The target is the glycerol operon regulatory protein from Bacillales.

Target sequence: MSNVQSLERALTILNKLSEYPDGLQIARLTEQVGLSKSTVHRLLATLTNMNYVEKDMDTDKYKLGLQTLFLARNFLNSNTLVQTAKPFLTKLCKEVNETIHLCTKDREEVLYVDKIESTQTIRMFSRVGSRAPMYCTAVGKVLLSGLDSEALEESLSKMEFVSKTAATITSKEELREEIDKVEQQGYALDNNENEKDLRCIAAPIYNHEGRIIASFSISGPSTRVTMDLINEVLVEKMKHYSADISRHLGFIS

Starting binder: SFREMSEYERQRQLVNRGADALERILALSDRAEKQQIVRDFYANNQMYDPRYLRDIVDMLARAAR

In silico complex, binder last:
Amino acid sequence: MSNVQSLERALTILNKLSEYPDGLQIARLTEQVGLSKSTVHRLLATLTNMNYVEKDMDTDKYKLGLQTLFLARNFLNSNTLVQTAKPFLTKLCKEVNETIHLCTKDREEVLYVDKIESTQTIRMFSRVGSRAPMYCTAVGKVLLSGLDSEALEESLSKMEFVSKTAATITSKEELREEIDKVEQQGYALDNNENEKDLRCIAAPIYNHEGRIIASFSISGPSTRVTMDLINEVLVEKMKHYSADISRHLGFIS
Amino acid sequence: SFREMSEYERQRQLVNRGADALERILALSDRAEKQQIVRDFYANNQMYDPRYLRDIVDMLARAAR
């Protein structure tokens, strides 16, 4: 299915401007989006008329318009996943005293949608809206385990595996075997695969249709998040919170 | 408390406060009153992520001109 070209181009312009809070003059914007100046000018006129873009008359720079603030408010106020999961993940964070992440799949990446920090961990630089590879993250493996066979193979075919540590999975065949394991056991590990000294355990969140729509994780240094702690305590906790959050989203197991 | 809020909740709260301030600015005609709302917003929200705060304050300042 082809996109409506003018709409795709307008949204591309909007996304590009979001990366430059101080704005861009039209010449720089045209270079960034690879379109003619006349095309960009026409699209900006529509976006400006609808208040998604504003031109600063002193600098001739274009910035995100005021309508984006109202759109963000409506989106943030209506996010059922985050609002439902938050009390459970806050309690989990207090129980384990390690950083908790909540993530969804966006295309071929993990998207961080919430983070609850403990006082014990080195502050992670990831923020809400940050992205990460799926093949080397515990949450990414959980999200992949929710795909049917066709969707999984499509995702695998698009992956560029980069060896980040000696433990990183770097082949489709190896990852496929890992995902099968994750599906069967109901949780995933990042066992020093993304960073040498960091270990994570992740579990799924199911919607009312029984589909995995999100994943959450406990992340901490390997010296605190040990395999003994995982096997003796965290697996059962993660399965418990996975079930509780999912039930509150309508999942009937 | 604010310290127990998740990052999502902090962002949601700041965006709600920003949108409310913007609505107040858009309902006014007096420039000095609009600009006072911007200054108060900046002063009262220093606990939030400075990058998000700066972006919202810039939007409010533009509306207050």

All structures and binding effects here are computed predictions, not experimental measurements.

Q: If we mutate the binder's Gln11 to Leu, should we expect an improvement?

A: Yes, improvement is expected, and this becomes the running best. In helix 1, Gln11 rests against the target's Val128, whereas leucine meets the target's Leu76. Pairing two nonpolar side chains probably buries that surface better.

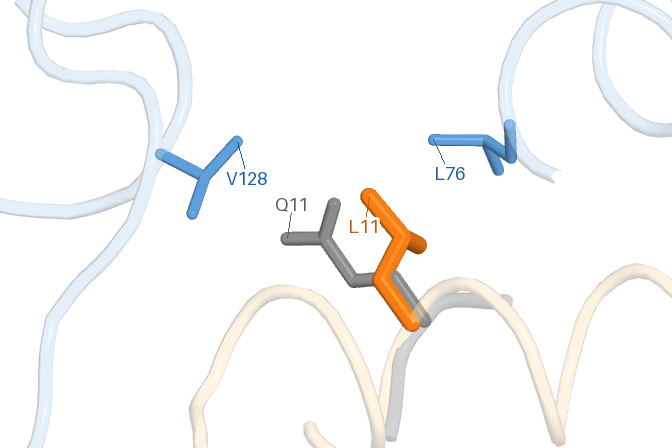
Gln11 to Leu, with the old side chain gray, the new one orange, and target residues Leu76 and Val128 blue. Dashes in these pictures mark polar contacts in a single prediction; a bond that most other predictions lack is treated as absent in the text.

Q: Is the binder with Tyr8 to Ile and Arg51 to Tyr a weaker or stronger partner?

A: Far weaker, the prediction says. In helix 1, Ile8 loses the hydrogen bond to the target's Leu76 backbone and contact with its Asn79 and Val113. The binder's Leu11 also leaves Leu76. In helix 3, Tyr51 only grazes the target's Arg127. Either mutation could be responsible.

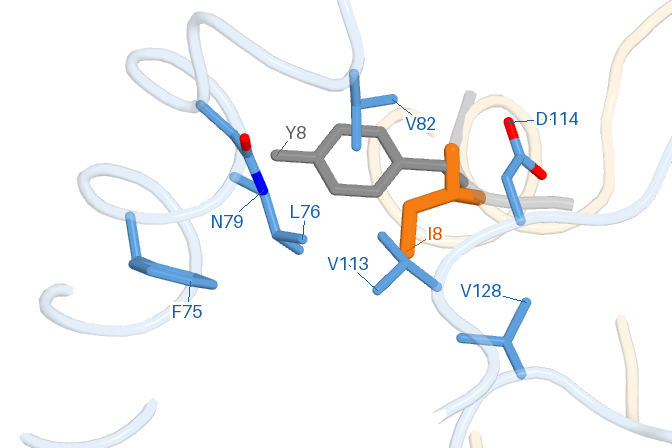
Tyr8 to Ile, near target Leu76, Asn79, Val82 and Val113.

Q: Suppose the binder carries Glu9 to Asp. Does it bind more poorly?

A: No, it is predicted to do about as well. The shorter acid in helix 1 keeps the salt bridge to the target's Lys86, suggesting that length matters little here. The running best retains Glu9.

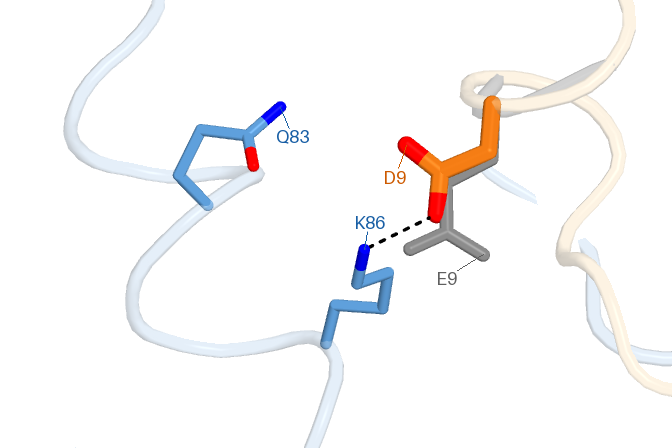
Glu9 to Asp, beside target Gln83 and Lys86.

Q: What is the predicted effect of the binder's Tyr8 to Phe on binding?

A: Negative. Removing the hydroxyl removes the hydrogen bond to the target's Leu76 backbone. Contact with target Val113 goes too, as does the binder's Leu11 contact with Leu76. The hydroxyl seems to help seat this end of the helix.

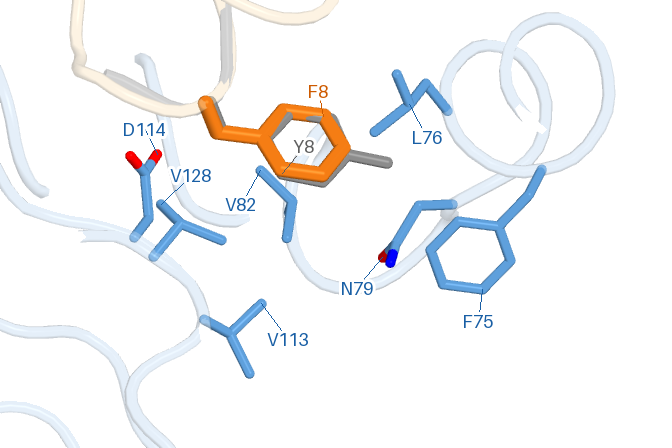
Tyr8 to Phe, among target Leu76, Val113 and Asp114.

Q: Would Ala19 to Phe and Met59 to Phe in the binder disrupt binding?

A: Yes, predicted binding suffers badly, and no reliable placement emerges. Ala19 in helix 1 lies against the target's Phe70 and Arg73, and Met59 in helix 3 against its Leu66. A rigid ring may crowd either spot.

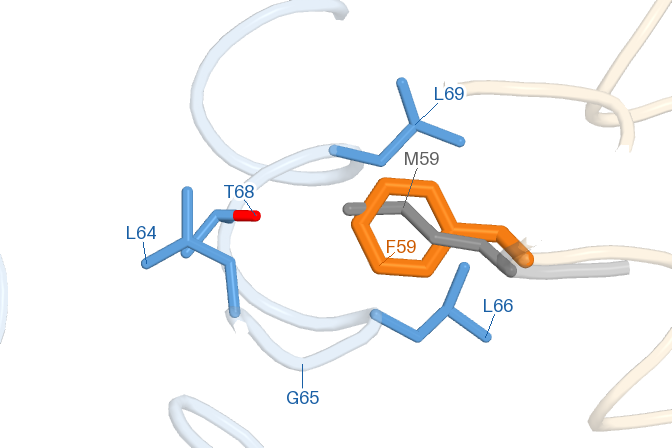
Met59 to Phe, near target Leu64, Leu66 and Leu69.

Q: If we introduce Ala19 to Glu and Arg51 to Asp, should the binder improve?

A: No, expect a steep decline. The bound arrangement is too uncertain to show new contacts. Aspartate should suit the target's positive Arg127, so a bulkier, charged residue against its Phe70 is the likelier culprit, though this pair cannot establish that.

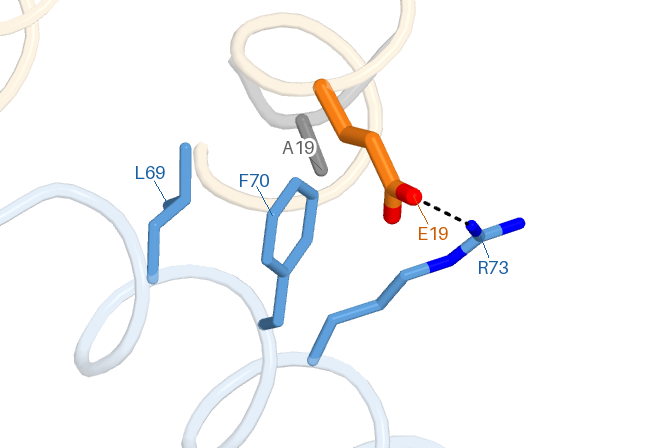
Ala19 to Glu, beside target Leu69, Phe70 and Arg73.

Q: Do Tyr8 to Arg and Glu23 to Gly make the binder a weaker or stronger partner?

A: Much weaker, by prediction, with no dependable structure for the complex. The variant gives up the tyrosine's contacts and the acid that touches the target's Phe70 and pairs with its Arg73. Glycine may also loosen helix 1.

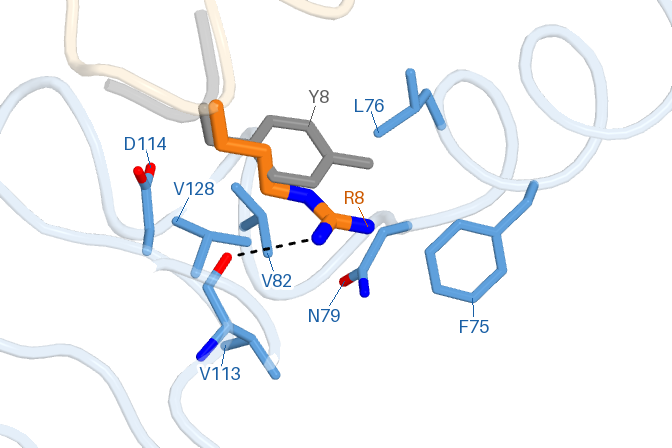
Tyr8 to Arg, near target Leu76, Val82 and Asp114.

Q: Suppose Glu4 to Tyr and Arg12 to Asn are present in the binder. Is it poorer?

A: Yes, far poorer as modelled. In the opening loop, Tyr4 touches the target's Lys94 but loses the salt bridge. In helix 1, Asn12 keeps contact with target Leu76 but lacks arginine's hydrogen bond to neighboring Asn77. The binder's Tyr8 also loses target Val113. Any of these may contribute.

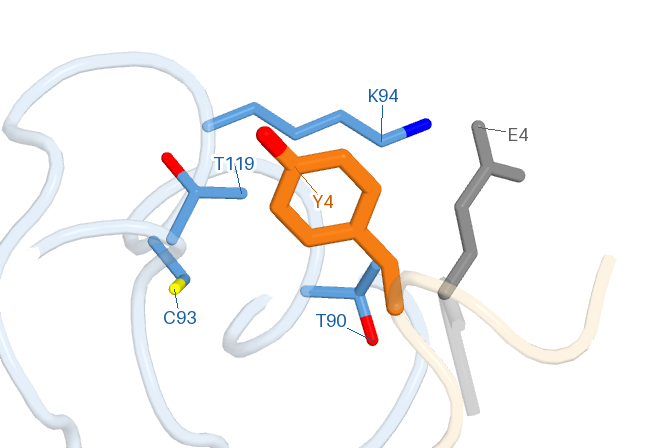
Glu4 to Tyr, near target Thr90 and Lys94.

Q: What effect do the binder mutations Ala19 to His and Leu26 to Val have on binding?

A: A strongly negative one is predicted, leaving the binder's position unresolved. Both original helix 1 residues touch the target's Phe70. Larger residues at binder position 19 keep faring badly, hinting at tight space, but always alongside another mutation.

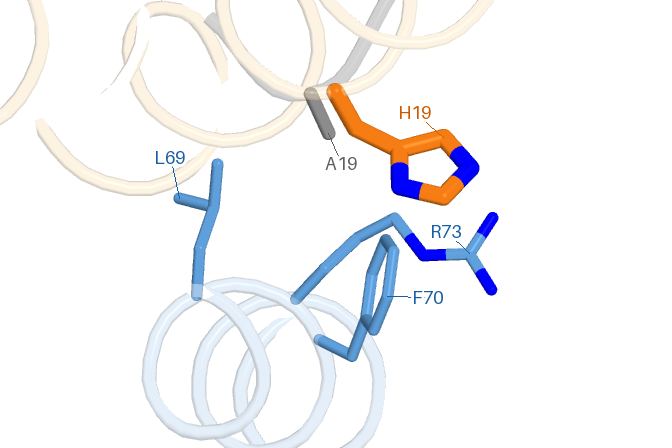
Ala19 to His, with target Leu69, Phe70 and Arg73.

Q: Would the binder's Tyr8 to His and Arg62 to Gln disrupt binding?

A: Yes, severe disruption is expected. Of tyrosine's contacts, His8 keeps only target Asn79. In helix 3, Gln62 trades a salt bridge with the target's Glu54 for a hydrogen bond and loses the bond to its Leu64 backbone. Both losses plausibly matter.

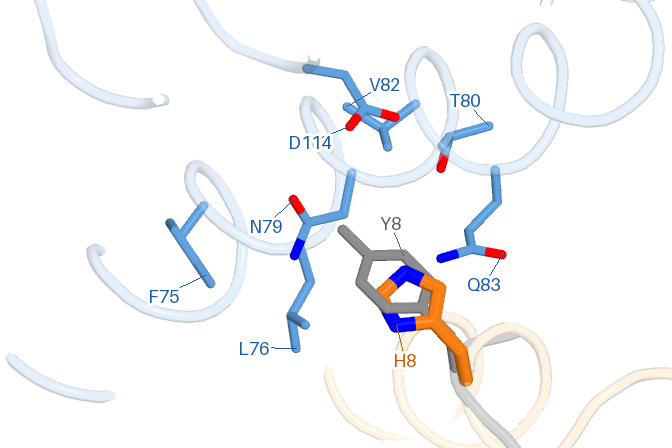
Tyr8 to His, near target Leu76, Asn79 and Asp114.

Q: If we mutate Glu7 to Arg, should we expect a better binder?

A: No, expect a large decline, with no trustworthy bound arrangement. Early in helix 1, the binder's Glu7 forms a salt bridge and a backbone hydrogen bond with the target's Lys115 and touches its Arg127. Arginine probably repels those positive neighbors.

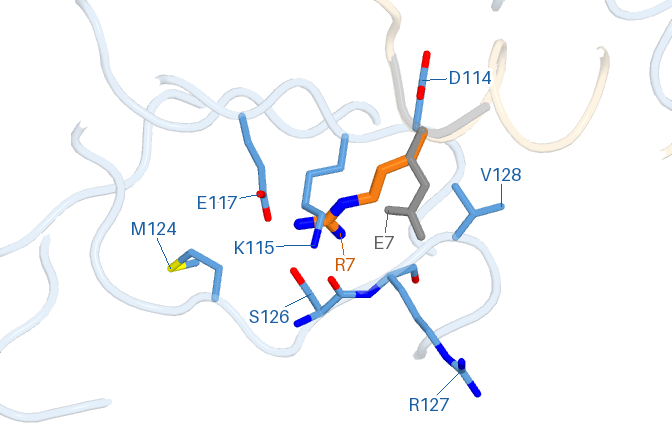
Glu7 to Arg, overlaid on the earlier design's pose, near target Lys115 and Arg127.

Q: Is the binder weaker or stronger with Arg12 to Gln and Arg51 to Glu?

A: Neither, by prediction, so the running best stands. Gln12 keeps the hydrogen bond to the target's Asn77 and adds one to its Leu76 backbone. Glu51 replaces a like-charge encounter with a salt bridge to target Arg127. These favorable-looking contacts don't explain the flat result.

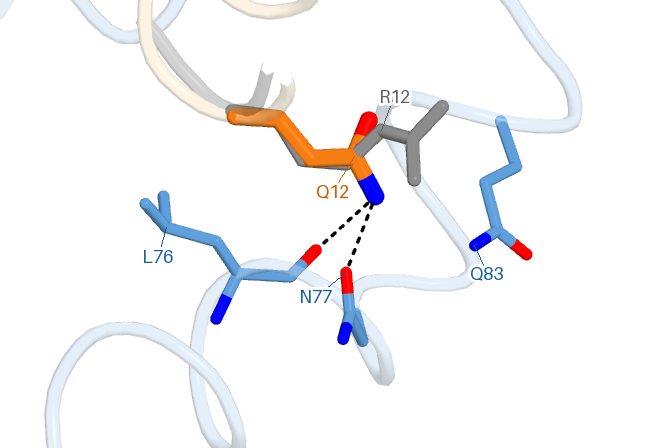
Arg12 to Gln, with target Leu76, Asn77 and Gln83.

Q: Suppose the binder has Leu22 to Ala and Arg51 to Asp. Does it become poorer?

A: No, it is predicted to be better, and both mutations join the running best. Asp51 forms a salt bridge with target Arg127. In helix 1, Ala22 keeps the target's Leu66 and Phe70 but loses its Leu69, while the binder's Leu26 replaces its Met59 against Leu66. Charge matching may help, but the earlier variant with Glu51 makes that bridge without a net gain, so repacking may count too.

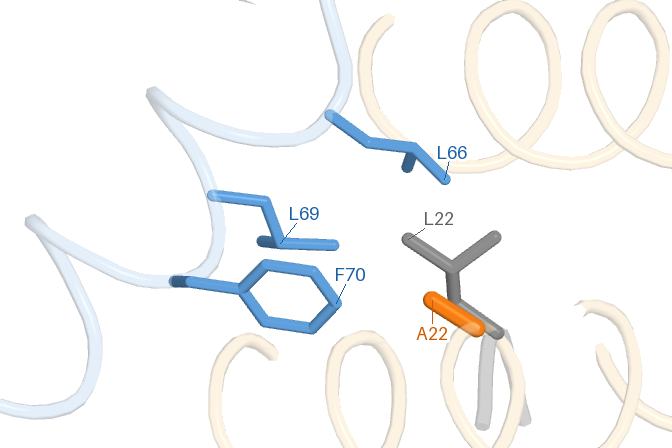
Leu22 to Ala, beside target Leu66, Leu69 and Phe70.

Q: What is the computed effect of the binder's Glu4 to Asp and Arg12 to Gln on binding?

A: Positive, and both are carried forward. Gln12 again adds a hydrogen bond to the target's Leu76 backbone. Asp4 gives up the salt bridge to target Lys94 and just brushes target Lys86, while the binder's Glu7 picks up contact with target Arg127. Neither mutation can take sole credit.

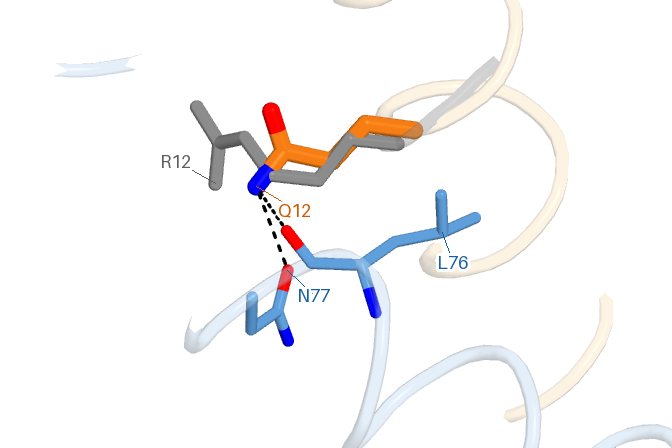
Arg12 to Gln, beside target Leu76 and Asn77.

Q: Would Leu11 to Phe in the binder disrupt binding?

A: Yes, modelled binding weakens. Both side chains touch the target's Leu76, so the contacts offer no clear reason. Leucine's branched shape may simply fit better than a flat ring.

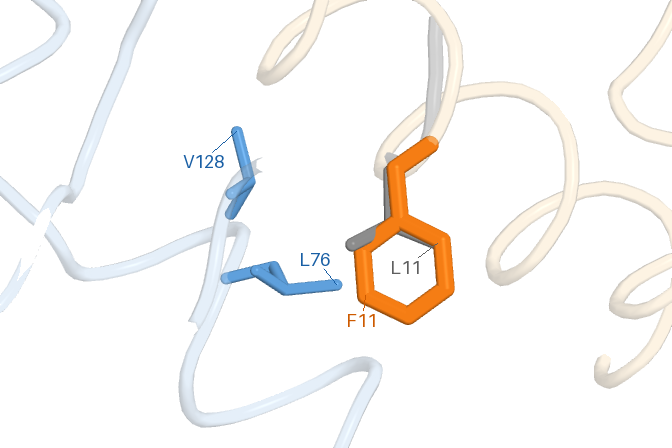
Leu11 to Phe, near target Leu76 and Val128.

Q: If we give the binder Glu7 to His and Arg62 to Glu, should it improve?

A: No, expect a decline. His7 keeps its backbone hydrogen bonds and gains a bond to target Glu117, but loses the salt bridge to target Lys115. Glu62 now faces a like charge in target Glu54, as does the binder's Asp58 in target Asp22. Poorer charge matching is a plausible cause.

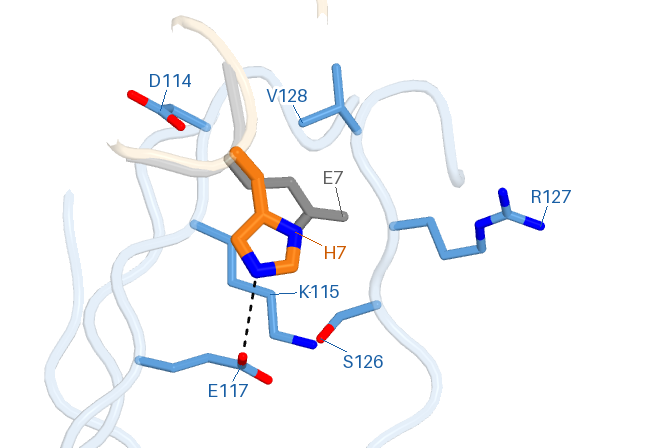
Glu7 to His, near target Asp114, Lys115 and Glu117.

Q: Is the binder with Asp51 to Glu and Arg62 to Trp a weaker or stronger partner?

A: Weaker, the prediction suggests. Glu51 still pairs with target Arg127, though the binder's Asp49 no longer does. Trp62 spreads across the target's Glu54, Asp56, Lys61 and Lys63 but loses arginine's salt bridge and backbone-directed hydrogen bond. Broader contact apparently cannot offset these polar losses.

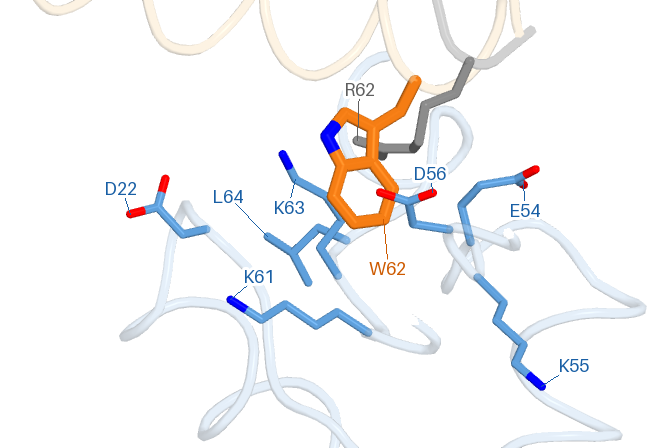
Arg62 to Trp, among target Glu54, Asp56, Lys61 and Lys63.

The overall best design carries Glu4 to Asp, Gln11 to Leu, Arg12 to Gln, Leu22 to Ala and Arg51 to Asp, and is predicted to bind far better than the start.

Final binder: SFRDMSEYERLQQLVNRGADAAERILALSDRAEKQQIVRDFYANNQMYDPDYLRDIVDMLARAAR

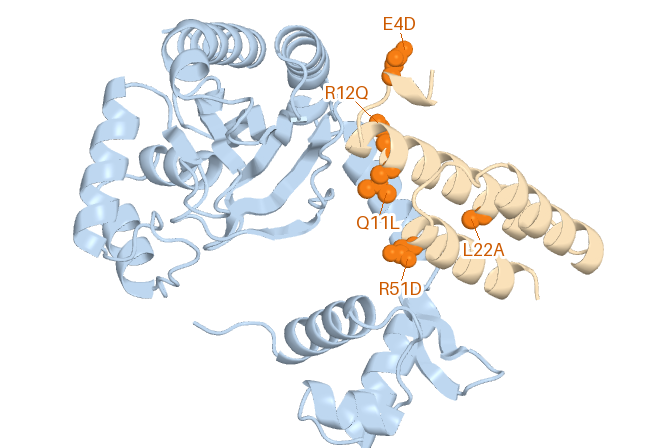
The final complex, with the target pale blue, the binder pale orange and side chains that differ from the start as orange spheres.

The predictions favor a binder whose first helix covers the target's nonpolar surface from Leu66 to Leu76, with polar anchors nearby. Single mutations give the clearest preferences: glutamate at binder position 7 for target Lys115, tyrosine with its hydroxyl at 8, and leucine at 11 against target Leu76. Either acid serves at 9.

With less certainty, paired mutations favor glutamine at binder position 12, alanine at 19 and 22, aspartate at 51 facing target Arg127, and arginine at 62 facing target Glu54. The predictions argue against replacing the binder's Tyr8, adding bulk at 19, or losing the complementary charges at 7 and 62.